# Mutations in a nanobody against an Mth938-like domain-containing protein

The target was an Mth938-like domain-containing protein from Sphingomonadales.

Target sequence: MRPSPSRIEGRTADGWVVAGRLYRPALLLTQAFAGTLPRLDFAALESVQLPELEGVELLLLGTGDTLRRPPMAFTEALRPRGWRVEPMDSASAARTFNVLAAEERLVGALIL

Starting nanobody, numbered sequentially along the chain: EVQLVESGGGLVQAGGSLRLSCVASGITVSDAALAWYRQPPGNERDWVATIVYRITSYADSVKGRFTVSRDNAKNTLYLQMNSLEPEDTATYYCWDHFTRIWGQGTLVTVSS

Computed backbone of the complex, before any changes:
Amino acid sequence: MRPSPSRIEGRTADGWVVAGRLYRPALLLTQAFAGTLPRLDFAALESVQLPELEGVELLLLGTGDTLRRPPMAFTEALRPRGWRVEPMDSASAARTFNVLAAEERLVGALIL
Amino acid sequence: EVQLVESGGGLVQAGGSLRLSCVASGITVSDAALAWYRQPPGNERDWVATIVYRITSYADSVKGRFTVSRDNAKNTLYLQMNSLEPEDTATYYCWDHFTRIWGQGTLVTVSS
Repeated sequence: MRPSPSRIEGRTADGWVVAGRLYRPALLLTQAFAGTLPRLDFAALESVQLPELEGVELLLLGTGDTLRRPPMAFTEALRPRGWRVEPMDSASAARTFNVLAAEERLVGALIL
Repeated sequence: EVQLVESGGGLVQAGGSLRLSCVASGITVSDAALAWYRQPPGNERDWVATIVYRITSYADSVKGRFTVSRDNAKNTLYLQMNSLEPEDTATYYCWDHFTRIWGQGTLVTVSS
């Protein structure tokens, strides 16, 4: 029997909730990984280095309360991994991740 | 009070095309996570396609032949099916991930 799959349960004032645990300020989540990126805000996307994670073809990027276009440098840095980036507001990213992960898609989420 | 009503099924010859519709009420199609499933005679219900946010995804067996889309003004989900094969014969169902409501289905029969 497998443990429950990763699911984003919601947002509190203190961060994102996954499997009863709190992640802040940003959540990085795949089927096999959940962690935070300390001090990551939208401006820091220009230079952020994400860990190499397996099982991702699509990265959902939650850009905060509203959709904001990420820096081109962010998207281009992930292209060699074969990761396509889809930006959206963070609530949409969380809901979309839960749908696609339940369908066992090769999806990850980085949510601010 | 959520209702999904499929239509557009029928008999079509192999190589032909058909467009299925799923009219939604009680939810807004543009905000929903919607999918098409199909159940071949005597078999399990198989996933066909999903649309959530701006992301579409397809089962390998239909990729390149089927296109999922929606018309927000008509609150309707579509499945355009091209290059139909006898193996596509099934009852096709519309599904909403968030409410977990199924439609009643529409039968597609592809003759050789």

Nothing was measured: all structures and changes in binding were computational predictions.

1. Given S30G/S57R/F98Y, the binder was predicted to bind the target far better. In CDR2, S57 had hydrogen-bonded to target R105. R57 instead formed salt bridges with the target's loop residues E57 and E104 and lay against L100, although it also approached the like-charged R84. In CDR3, Y98 kept the contact F98 had made with target V99 but lost R95, while position 30 in CDR1 made no steady contact in either form. The hydrogen bond to target E103 from binder T50 gave way to one from framework Y37. Charge pairing by R57 was the most plausible source of the gain, but no mutation was isolated. This mutant became the parent sequence.

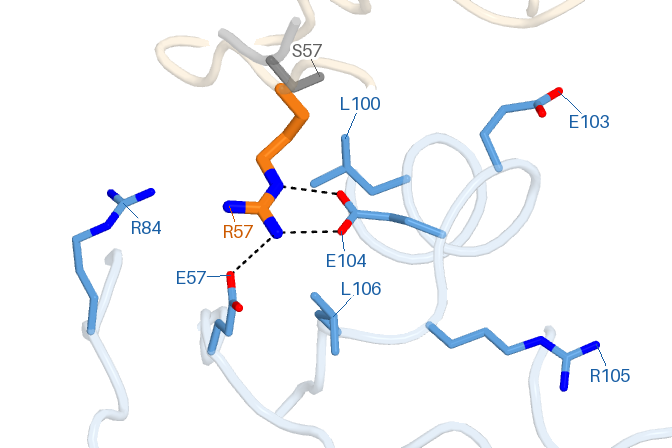
S57R near target E57, R84, E104 and R105, with the old side chain gray, the new one orange and target residues blue. These views use one predicted model apiece and draw its polar contacts as dashes; the text goes by what most predictions agree on, which may be fewer bonds.

2. For A33V/I55Y, the predicted outcome was much worse binding, and the parent sequence was kept. A33 in CDR1 had rested against V99 on the target helix, and I55 in CDR2 against target L58, E86 and L100. The mutant could not be placed reliably on the target. Both new side chains were larger, suggesting crowding at one or both sites.

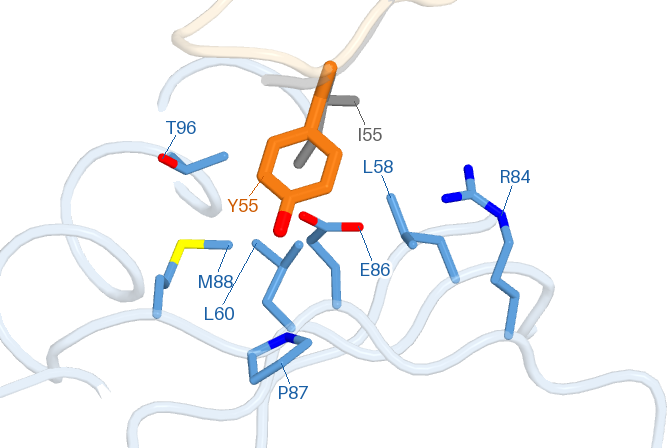
I55Y, overlaid on the parent's pose, near target L58, L60, E86 and M88.

3. After Y53N/R54F in CDR2, the modelled binder held the target about as tightly as the parent sequence did, and the mutations were not retained. Y53 had leaned on target M88, whereas N53 only grazed M88, S92 and T96. R54 had formed a salt bridge with target E86 and a hydrogen bond to the P87 backbone; F54 made no steady contact. Binder I55 also lost target L100. The contacts did not explain why these losses were tolerated.

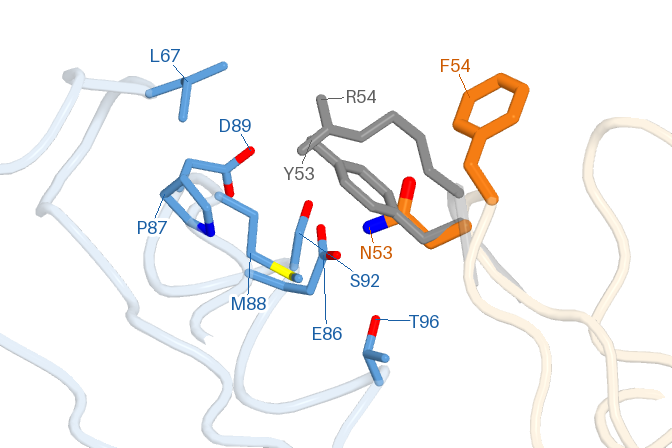
Y53N/R54F near target E86, P87, M88 and S92.

4. The T50W/Y98F form was predicted to grip the target far less tightly and was discarded. T50 in CDR2 had touched target L100, and Y98 had touched V99; the mutant had no dependable binding pose. Because F98 had been accommodated in the starting design, the bulky tryptophan facing the helix was the likelier cause.

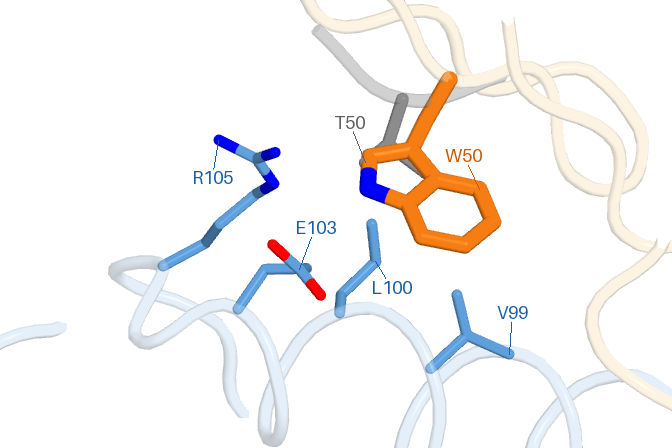
T50W near target V99, L100, E103 and R105.

5. V52L was computed to be strongly unfavorable for binding and was dropped. V52 in CDR2 had nestled against target V99 and L100, but with leucine no reliable complex emerged. Since both side chains are hydrophobic, the loss probably reflected leucine's greater length or different branching against the helix.

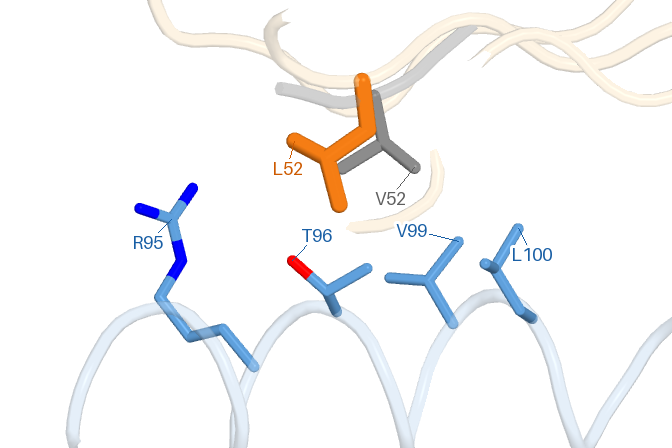
V52L near target T96, V99 and L100.

6. With Y98Q, predicted binding deteriorated sharply versus the parent sequence, which was kept. Y98 had covered target V99, and the glutamine mutant could not be positioned with confidence. A flexible, polar amide was presumably a poor substitute for an aromatic ring on this hydrophobic side chain.

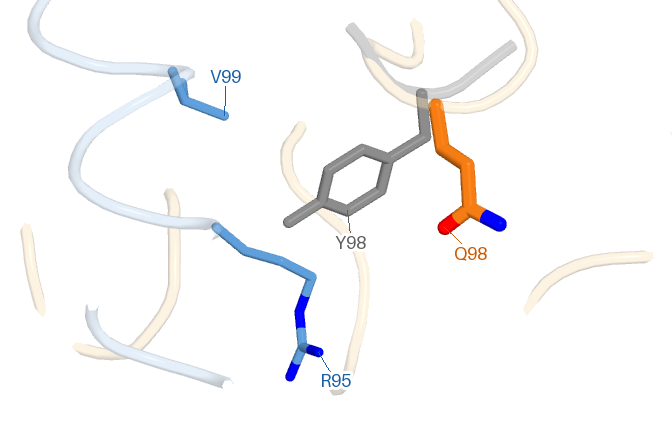
Y98Q near target R95 and V99.

7. Given R54Q, the binder was expected to bind far worse, and the mutation was rejected. Neutral Q54 only brushed target E86, losing both the salt bridge and the hydrogen bond to the P87 backbone. Target E103 again bonded to binder T50 instead of Y37, and binder V52 regained target T96. The result suggested that the positive charge mattered, although Y53N/R54F had shown that its loss could be tolerated in another context.

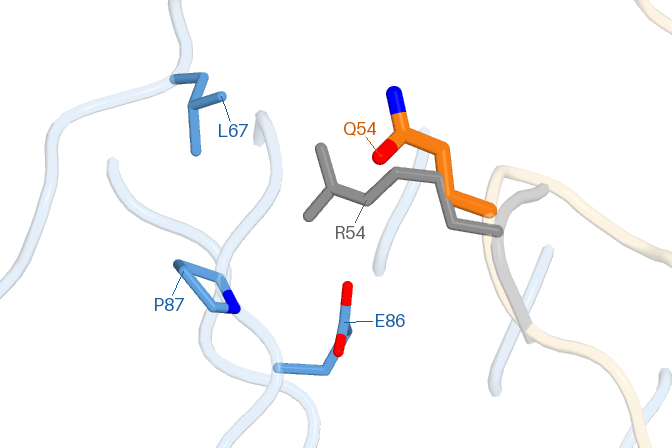
R54Q near target E86 and P87.

8. For Y53F/I55F, the prediction was much worse binding, so the parent sequence stood. Y53 had contacted target M88, and I55 had contacted L58, E86 and L100; the mutant's placement was uncertain. Y53F removed only a hydroxyl, whereas I55F, like the earlier I55Y, put a ring where a branched aliphatic side chain had fitted. Position 55 was therefore the stronger suspect.

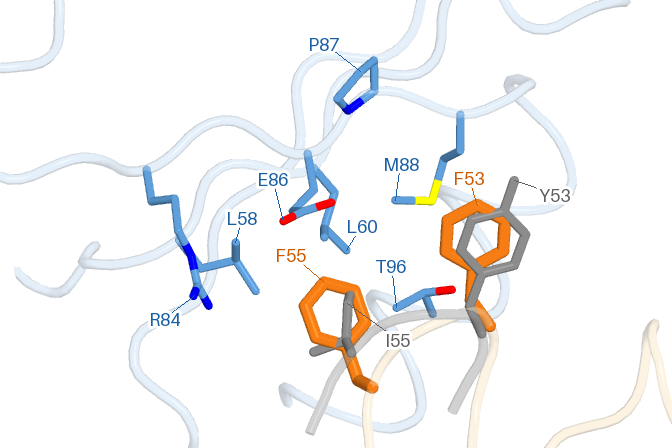
Y53F/I55F near target L58, L60, E86 and M88.

9. After I55F/R57S, the binder was predicted to hold the target far more loosely, and neither mutation was kept. No trustworthy pose was obtained. The ring again replaced I55 beside target L58 and L100, and serine could not reproduce the salt bridges from R57 to target E57 and E104. Either change could have been responsible.

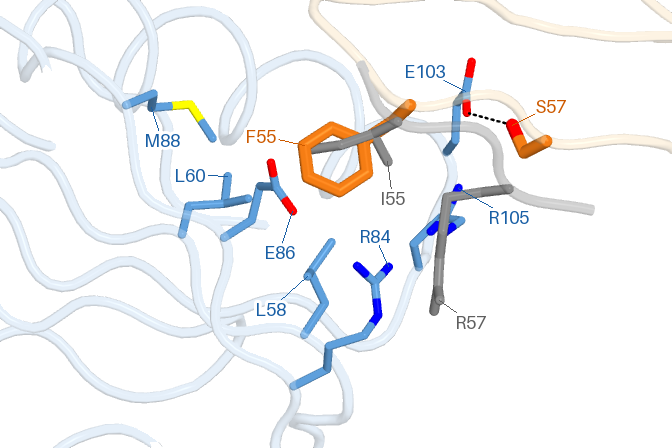
I55F/R57S near target L58, E86, E103 and R105.

10. The A32S/T56E form gripped the target more tightly in the model and became the parent sequence. Neither position 32 in CDR1 nor position 56 in CDR2 made steady target contact before or after. Elsewhere, binder W47, T50 and H97 gained hydrogen bonds to target E103, while R54 lost its bond to the target P87 backbone. The benefit was thus probably indirect, perhaps a small shift that better satisfied the E103 carboxylate, and could not be assigned to either mutation.

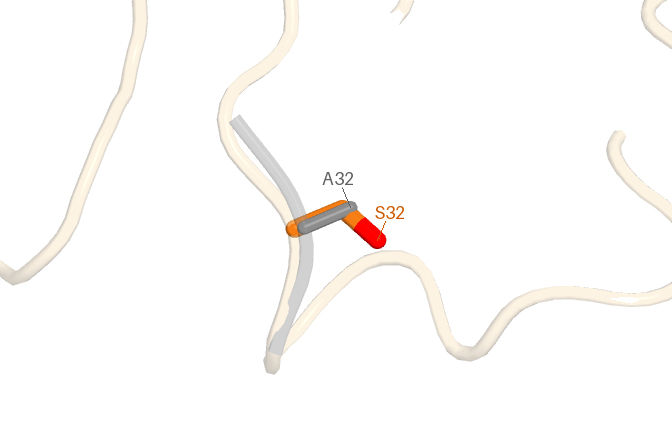
A32S, with no target residue close enough to be drawn.

11. Y53E was predicted to be favorable for binding and was carried into the parent sequence. By this stage Y53 only grazed target T96. E53 made similarly light contacts with target M88, S92, R95 and T96, and binder Y37 settled against E103. An acidic residue may have suited the neighborhood of positively charged R95, but no salt bridge appeared, so the contacts explained the gain only in part.

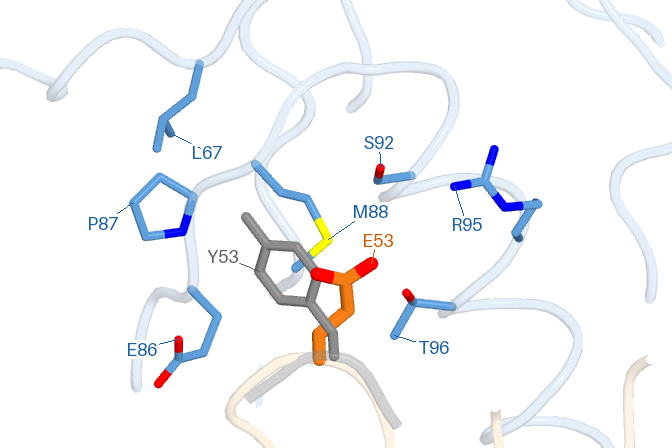
Y53E near target M88, S92, R95 and T96.

12. With R57V/H97M/Y98Q, computed binding fell far below that of the parent sequence, which was retained. The mutant had no reliable pose. Valine could not make the salt bridges of R57, and methionine was ill suited to replace H97 in CDR3, which had touched target V99 and hydrogen-bonded to E103. Y98Q had already been damaging alone, so the cost of the other two mutations remained unknown.

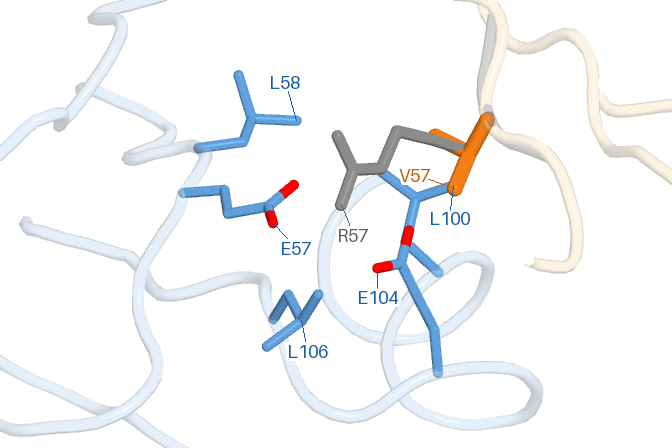
R57V, overlaid on the parent's pose, near target E57, L100 and E104.

13. Given T50L/E53Y/R54G, the binder was expected to bind much worse, and the mutant was set aside. Its position on the target was uncertain. Leucine lacked the hydroxyl with which T50 had bonded to target E103, tyrosine reversed the favorable Y53E, and glycine removed the side chain that had paired with target E86. The individual effects could not be separated.

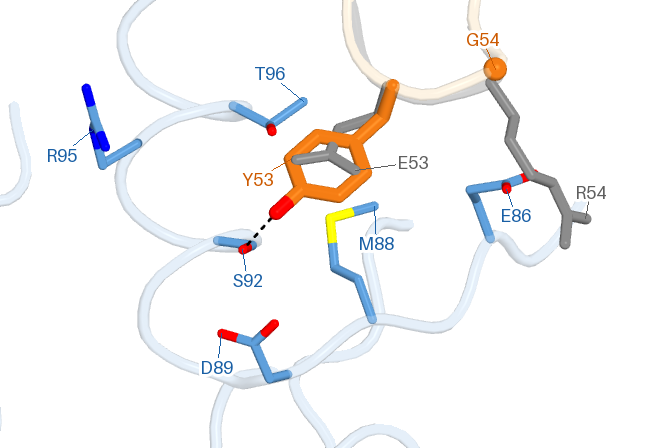
E53Y/R54G near target E86, M88, S92 and R95.

14. For R54K/R57G, the predicted result was far worse binding, and the parent sequence was unchanged. K54 preserved the salt bridge with target E86. G57, however, only brushed target R105, giving up the salt bridges to E57 and E104 and the contact with L100. In the binder framework, Y37 lost target E103 and W47 lost contact with E104. New interactions, including a salt bridge from binder E53 to target R95, did not compensate. The loss of R57 was the likelier cause.

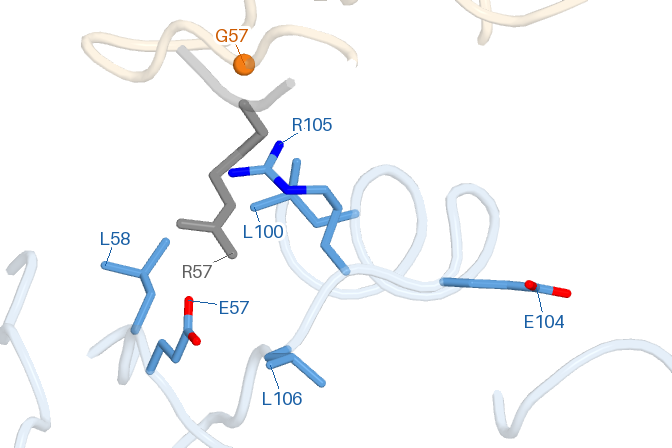
R57G near target E57, L100, E104 and R105.

15. After A33L, the modelled binder held the target much more loosely, and the mutation was discarded. The methyl group of A33 had met target V99 directly, and the leucine mutant could not be placed with confidence. Consistent with A33V/I55Y, this suggested little room for a larger side chain.

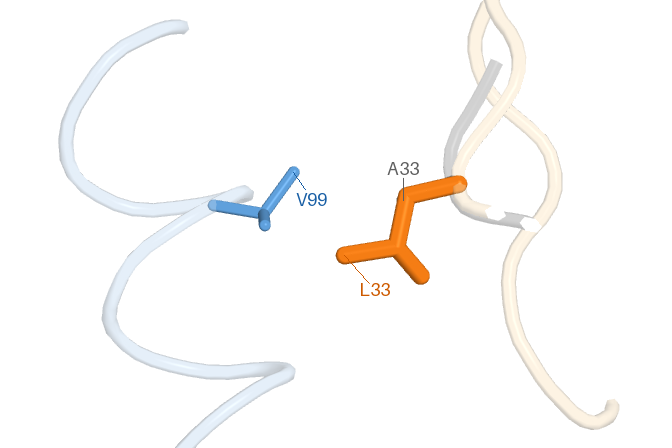
A33L beside target V99.

16. The V52I/E53Y/R57L form was predicted to grip far less tightly and was not kept. I52 retained target T96 and L100 and added V99, while Y53 lay against M88 and S92. L57 touched target L100 and R105 but formed no salt bridges. Binder A33 lost target V99, and Y37 lost E103. Added hydrophobic contact apparently did not make up for the missing charge pairs, although the reversal of Y53E may also have contributed.

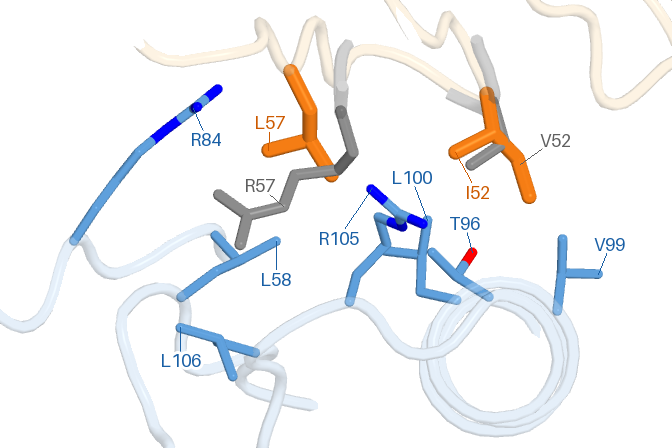
V52I/R57L near target T96, V99, L100 and R105.

17. A33Y/I55K/H97L was computed to be strongly unfavorable and was rejected. No dependable complex was obtained. Tyrosine added bulk at the A33 contact with target V99, lysine brought a charge to the I55 site beside L58 and L100, and leucine could not supply the H97 hydrogen bond to E103. Any of these could have contributed.

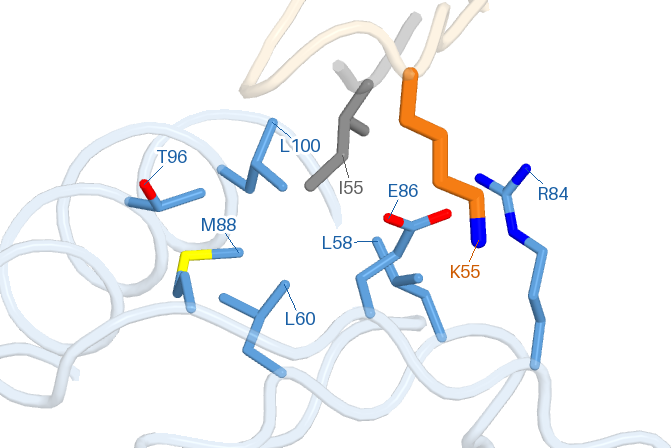
I55K, overlaid on the parent's pose, near target L58, R84, E86 and L100.

The best design was mutant 11, carrying S30G/A32S/Y53E/T56E/S57R/F98Y. It was predicted to bind far better than the starting nanobody, with a confidently modelled interface.

Final sequence: EVQLVESGGGLVQAGGSLRLSCVASGITVGDSALAWYRQPPGNERDWVATIVERIERYADSVKGRFTVSRDNAKNTLYLQMNSLEPEDTATYYCWDHYTRIWGQGTLVTVSS

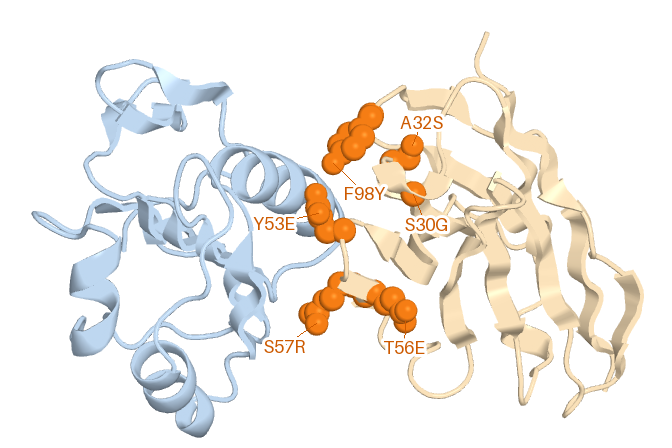
The final complex, with the target pale blue, the binder pale orange and side chains that differ from the start as orange spheres.

Overall, the predictions favored a close hydrophobic fit to the target helix at V99 and L100, using a small A33, a compact V52 and an aromatic residue at binder position 98, with aliphatic I55 reaching target L58. Around this patch, the target's glutamates were met by positive or hydrogen-bonding partners: binder R57 for E57 and E104, R54 for E86, and Y37, W47, T50 and H97 for E103. Glutamate was preferred to tyrosine at binder position 53, on the edge of the interface. The changes to avoid were leucine at 33 or 52, glutamine at 54 or 98 and, on the evidence of combined mutations only, bulk at 50, rings or charge at 55, and replacement of R57 or H97.